# A nanobody against a putative quinol monooxygenase

A lysine, long and positively charged, sits where a short loop gives way to a helix in a putative quinol monooxygenase from Phyllobacteriaceae. This protein is our target, and the binder is a nanobody. Every structure and binding effect described here is computed, not measured.

Target sequence: MTSTVGWFIQAEIRSGKLDALKDLISEMCARSRDNEPGTIAYEWLISADGTTGHLHERYADSDAALTHLASFGENFAERFMPLVGALNMSVYGSPSEALSRELADMEPVYFEKVDGFAR

Starting nanobody: QVQLVESGGGLVQAGGSLRLSCAASGFTSSIYGMHWYRQAPGKEREWVAAIYVKSGSTHYADSVKGRFTISRDNAKNTVYLQMNSLKPEDTAVYYCNVVVEKGKFNFDDYWGQGTQVTVSA

This is the structural model for those sequences.
Amino acid sequence: MTSTVGWFIQAEIRSGKLDALKDLISEMCARSRDNEPGTIAYEWLISADGTTGHLHERYADSDAALTHLASFGENFAERFMPLVGALNMSVYGSPSEALSRELADMEPVYFEKVDGFAR
Amino acid sequence: QVQLVESGGGLVQAGGSLRLSCAASGFTSSIYGMHWYRQAPGKEREWVAAIYVKSGSTHYADSVKGRFTISRDNAKNTVYLQMNSLKPEDTAVYYCNVVVEKGKFNFDDYWGQGTQVTVSA
Repeated sequence: MTSTVGWFIQAEIRSGKLDALKDLISEMCARSRDNEPGTIAYEWLISADGTTGHLHERYADSDAALTHLASFGENFAERFMPLVGALNMSVYGSPSEALSRELADMEPVYFEKVDGFAR
Repeated sequence: QVQLVESGGGLVQAGGSLRLSCAASGFTSSIYGMHWYRQAPGKEREWVAAIYVKSGSTHYADSVKGRFTISRDNAKNTVYLQMNSLKPEDTAVYYCNVVVEKGKFNFDDYWGQGTQVTVSA
């Protein structure tokens, strides 16, 4: 059985960069929505004071996650990274060895699924 | 010290063209990318275009795609914005923004003072 994987990212938003980040978020959401059927959830949330972003992602499997990461790296990473400060990542599920290597530089904390459902 | 000097703004009729320049000097860190932003009266500053040093890639806001072209002169650390087919909606103060990479995942940025672009109907 294919196992879903996902992650949560908390991002500091650099002073003066909120509007640029919102513009980029719109582009990233549209591209994933239109081109990545294996990206099941891709949700950005921003704190009321505009200083913190939360990103929740869920993928049908590790290959779908790798497809998304390649697209992000190719199309958005150069523009994204200077808009944020500290990033903290929690990875959920059972990522493949290849996905784990790709995520290693983010130094994520890994969590295995115990139980749950999504409709 | 770090200086960003924009130039090339002015008054132009709709359909006309302008070329903005931003000369960057005094940087001790590697320049990562160069951006143009704009701010119209009563509105928030919005991103317009970006060019990145390592990849050479360019990116544009949807509202300017096909009309504006960002470019740079590596030897002079100067970024340009060629603005064609200008519309009254492009009226704004245009700001140069230079992003430097100070270390892995460590960036800083600098802003120019802005140059006024006014497009009359």

Residues are numbered sequentially along each chain, with no antibody numbering scheme. The lysine is target K17, which follows loop residues R14, S15 and G16. The site also includes helical target residues D19, A20, D23, A77, E78, R79, M81, P82, D105 and M106.

All edits are in the binder, whose three variable loops are called CDRs. Each mutant is compared with the parent sequence, meaning the best design so far.

## Positions in CDR2 and CDR3

H59N, in CDR2, is expected to reduce affinity. It trades an imidazole ring for a smaller amide, but neither the starting nanobody nor the mutant can be placed reliably on the target, so contacts cannot explain the result.

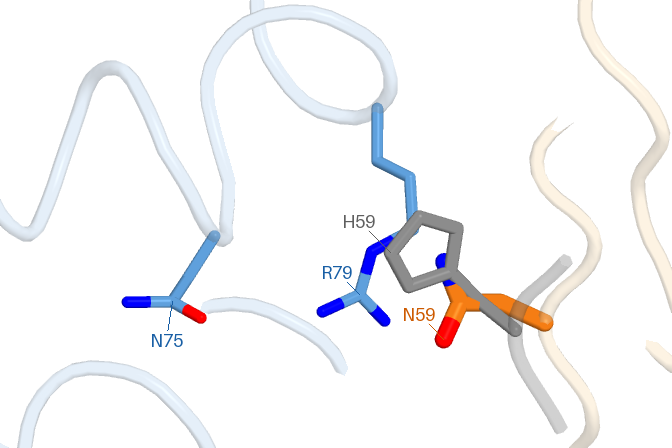
H59N near target N75 and R79, with the old side chain gray, the new one orange and target residues blue. Throughout, dashed lines are the polar contacts of just the one model drawn; a bond that most other predictions lack is treated as absent in the text.

D108E, in CDR3, is expected to enhance affinity and joins the parent sequence. The binder now settles into a defined position, with E108 just grazing target R14. The extra methylene may bring the acid nearer that positive charge, though so faint a contact is only a partial explanation.

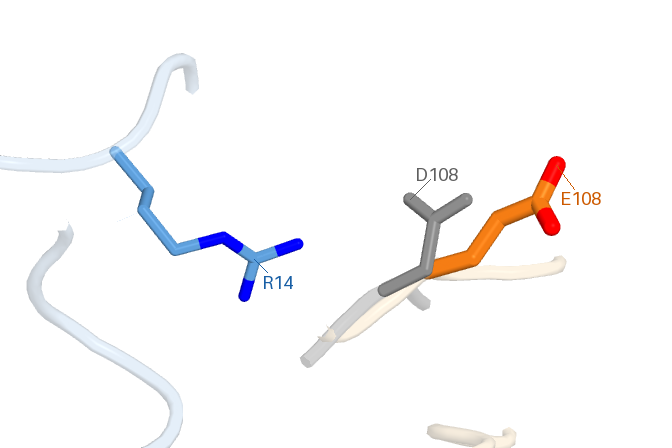
D108E beside target R14.

## The surface around target E78, R79 and P82

With Y32F, in CDR1, affinity is expected to fall. Binder Y32 rests against target E78 and P82 and hydrogen-bonds to the E78 backbone, whereas the mutant has no dependable placement. Only the hydroxyl is removed, suggesting that a wholly nonpolar side chain suits this spot poorly.

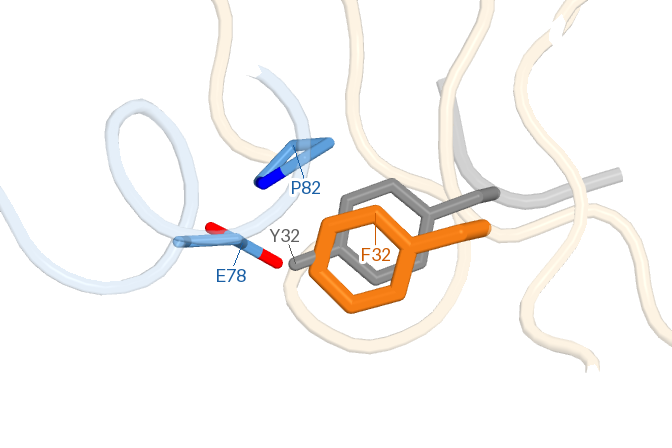
Y32F with target E78 and P82.

The CDR2 edit Y52E is expected to reduce affinity. The parent's ring lies against target E78 and R79, and without it the complex becomes uncertain. Glutamate offers less packing surface and may be repelled by target E78.

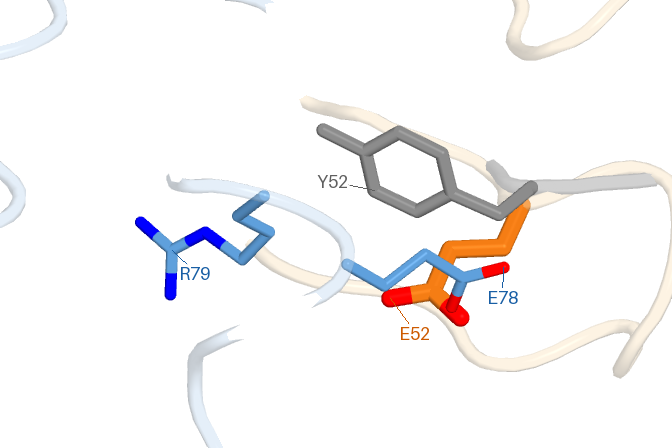
Y52E, overlaid on the parent's pose, near target E78 and R79.

Combining Y32W in CDR1, S57G in CDR2, and F107P and D109L in CDR3 is expected to reduce affinity sharply. Besides the Y32 contacts, this puts at risk binder S57's hydrogen bond to target E78 and binder D109's salt bridges to target R14 and K17. Binder F107 also sits against target M81 and P82, with its backbone bonded to target R14. The mutant has no clear placement, and no single edit can be blamed.

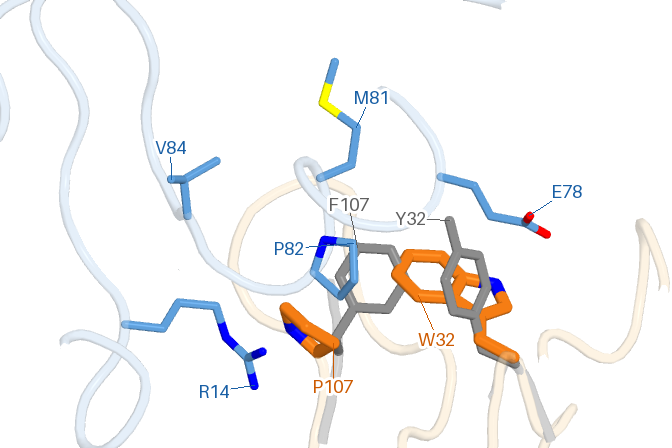
Y32W and F107P, overlaid on the parent's pose, with target R14, E78, M81, P82 and V84.

Y32T is expected to leave affinity about unchanged, and the parent sequence keeps Y32. Threonine only brushes target E78 and P82. The hydrogen bonds from binder positions 32 and 57 to target E78 disappear, while the backbone of binder K54 gains one. That rearrangement may compensate, so the tyrosine's own bond appears dispensable.

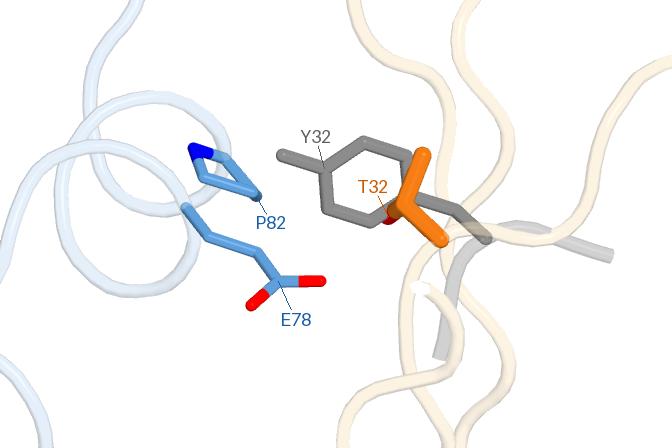
Y32T with target E78 and P82.

For H59A, the expectation is greatly reduced affinity. Binder H59 leans on target R79, and the alanine mutant lacks a settled position. A methyl group is probably too short to replace the ring against that arginine.

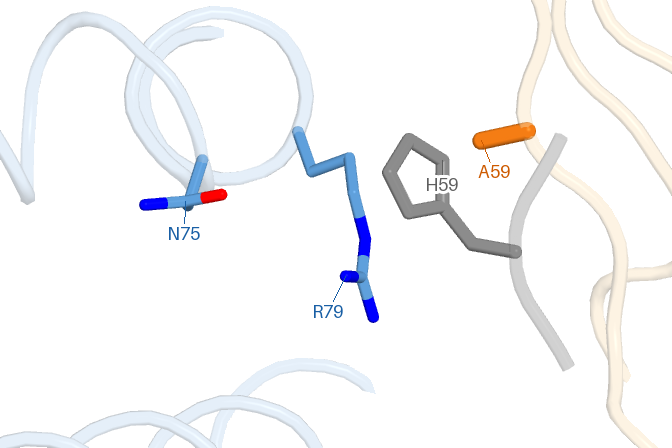
H59A near target N75 and R79.

## CDR3 and the region around target K17

Together, S57E in CDR2 and V99G, F107L and D109Y in CDR3 are expected to reduce affinity severely. Binder V99 only skims target K17 and P82, but the other edits put an acid near target E78, remove the ring against target M81 and P82, and erase the charge paired with target R14 and K17. No reliable complex emerges, and these effects cannot be separated.

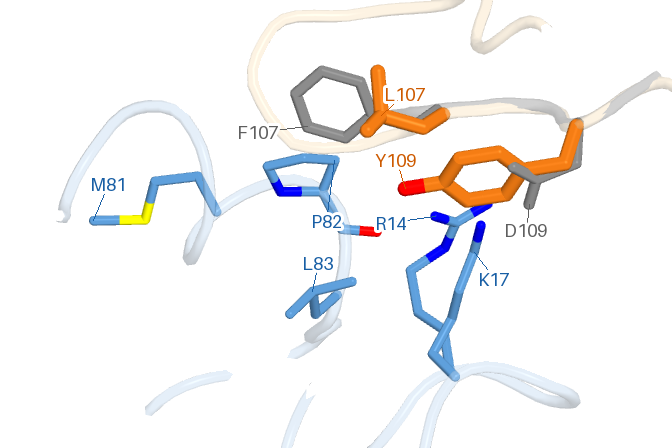
D109Y and F107L, overlaid on the parent's pose, with target R14, K17, M81, P82 and L83.

V99D is expected to enhance affinity greatly and is carried forward. Where valine made glancing contact, aspartate forms a salt bridge with target K17 and fits against target P82. Binder D109 also gains packing against K17. The lysine now has two acidic partners, a likely source of the gain.

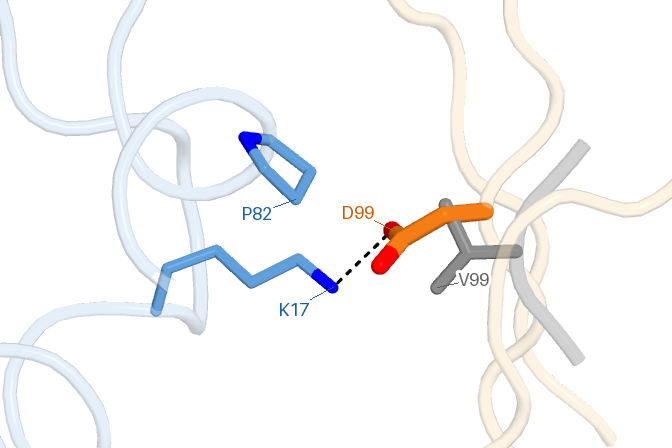
V99D with target K17 and P82.

The mutant with S29E in CDR1 and E101Q, K102L and G103S in CDR3 is expected to enhance affinity, and all four edits enter the parent sequence. None of these positions touches the target consistently, before or after. The contacts therefore leave the gain unexplained, and it belongs to the set as a whole.

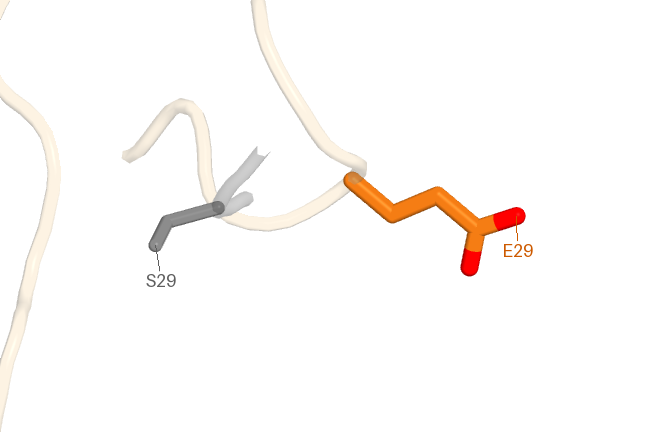
S29E, with the old binder overlaid on the new pose and no target residue close enough to draw.

D109W is expected to reduce affinity steeply. Aspartate here pairs with both target R14 and K17, while the tryptophan mutant cannot be positioned with confidence. Lost charge and added bulk could both contribute.

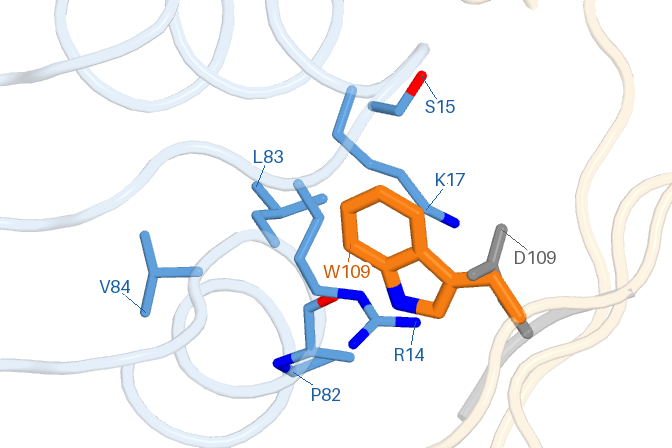
D109W, overlaid on the parent's pose, with target R14, S15, K17, P82, L83 and V84.

## Polar contacts across the interface

Made in the current parent sequence, H59N is again expected to reduce affinity. Binder H59 now both packs against target R79 and hydrogen-bonds to it, and asparagine keeps only the packing. Binder W47 also loses its packing with target D23, and binder S57 its bond to target E78. Histidine's reach may help seat this whole face of the nanobody.

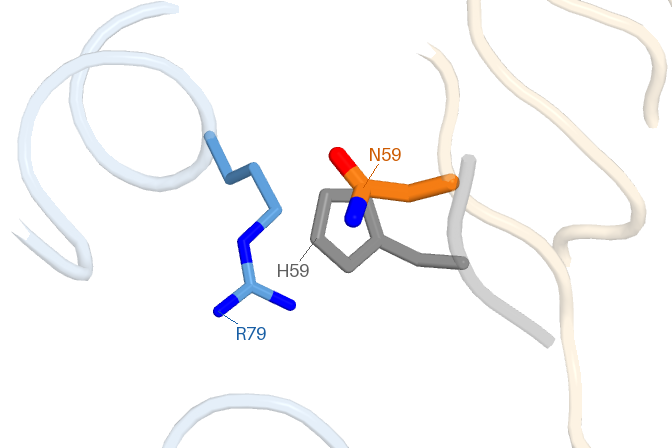
H59N beside target R79.

A large reduction in affinity is expected from D109N. Asparagine still lies against target K17, but the salt bridges to target R14 and K17 vanish, and a new hydrogen bond from binder Y37 to K17 does not make up the difference. Because the amide nearly matches aspartate in shape, this comparison points to charge as the important property.

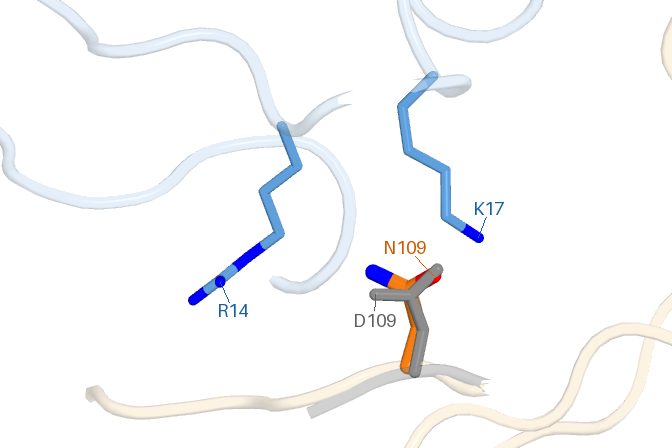
D109N with target R14 and K17.

S55Y and H59D in CDR2, N97Y in the framework and E108D in CDR3 are jointly expected to reduce affinity greatly. In the parent, binder S55, H59 and N97 hydrogen-bond to target E78, R79 and K17, respectively. The mutant replaces all three, shortens the acid near target R14 and has no trustworthy placement. Each edit's share is unknown.

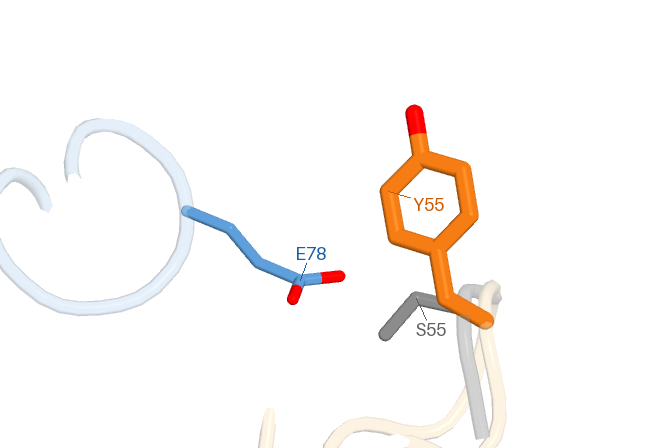
S55Y, overlaid on the parent's pose, beside target E78.

Y32F in CDR1 with D99E, K104E and D109L in CDR3 is expected to reduce affinity sharply. The binder loses the hydroxyl bonded to target E78, lengthens one acid paired with target K17 and removes the other. It also reverses the charge that forms a salt bridge with target D105. The complex becomes uncertain, and with so much changed, neither D99E nor K104E can be judged alone.

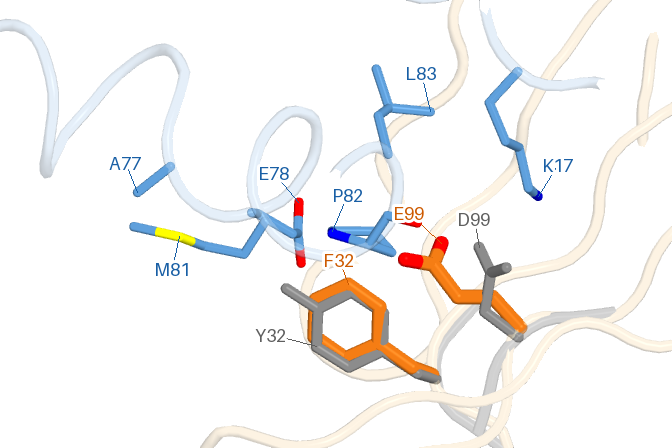
Y32F and D99E, overlaid on the parent's pose, with target K17, A77, E78, M81, P82 and L83.

D99I is expected to reduce affinity. Isoleucine preserves the contact with target P82 but cannot form the salt bridge to target K17. Binder Y37, D109 and W111 lose their packing against target A20, K17 and G16, respectively, although the backbone of binder S55 gains a bond to target E78. As with valine, a nonpolar side chain seems a poor substitute for the acid.

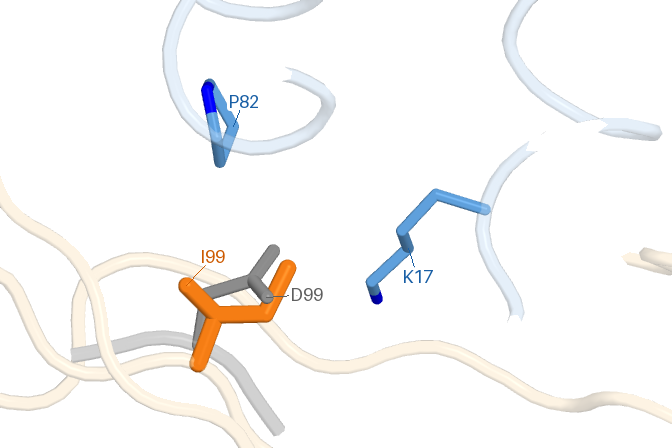
D99I with target K17 and P82.

With S55A, in CDR2, reduced affinity is expected. Serine hydrogen-bonds to target E78, whereas alanine hardly reaches it. The missing hydroxyl is the likely cause.

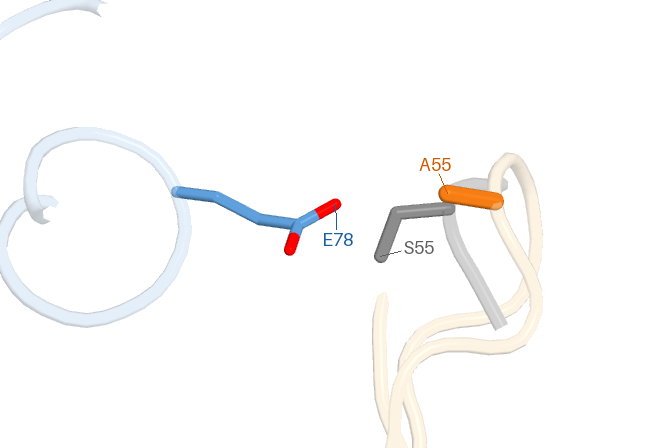
S55A beside target E78.

## The whole interface

The best design carries S29E, V99D, E101Q, K102L, G103S and D108E, which together are expected to enhance affinity greatly over the start.

Final nanobody: QVQLVESGGGLVQAGGSLRLSCAASGFTESIYGMHWYRQAPGKEREWVAAIYVKSGSTHYADSVKGRFTISRDNAKNTVYLQMNSLKPEDTAVYYCNVDVQLSKFNFEDYWGQGTQVTVSA

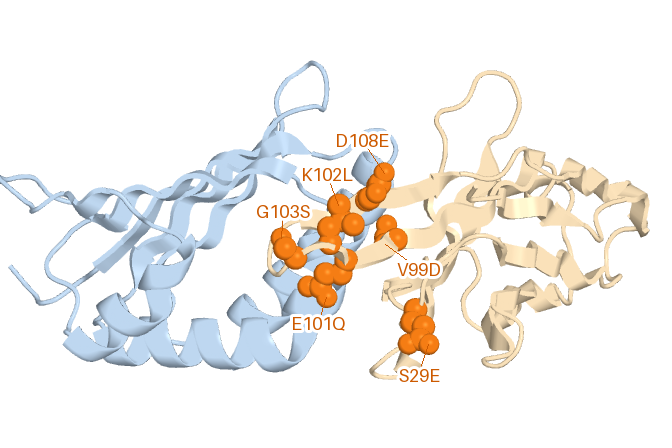
The final complex, with the target pale blue, the binder pale orange and side chains that differ from the start as orange spheres.

The predictions chiefly favor negative charge facing the target's basic pair: binder D99 against target K17, and binder D109 against both R14 and K17. Nearby, glutamate is preferred to aspartate at binder position 108. Along target E78 and R79, they favor a small hydroxyl at binder S55, an aromatic ring at Y52, and a ring that can also hydrogen-bond at H59. Binder position 32 accepts tyrosine or threonine.

Other modelled contacts have no isolated test. Binder F107 covers target M81 and P82, binder N97 bonds to target K17, and binder K104 and F105 engage the target's D105 and M106 patch. Framework residues Y37, E46, W47 and W111 meet the target between G16 and D23.

The predictions argue against uncharged side chains at binder positions 99 and 109, glutamate at 52, phenylalanine at 32, alanine at 55, and smaller replacements for H59.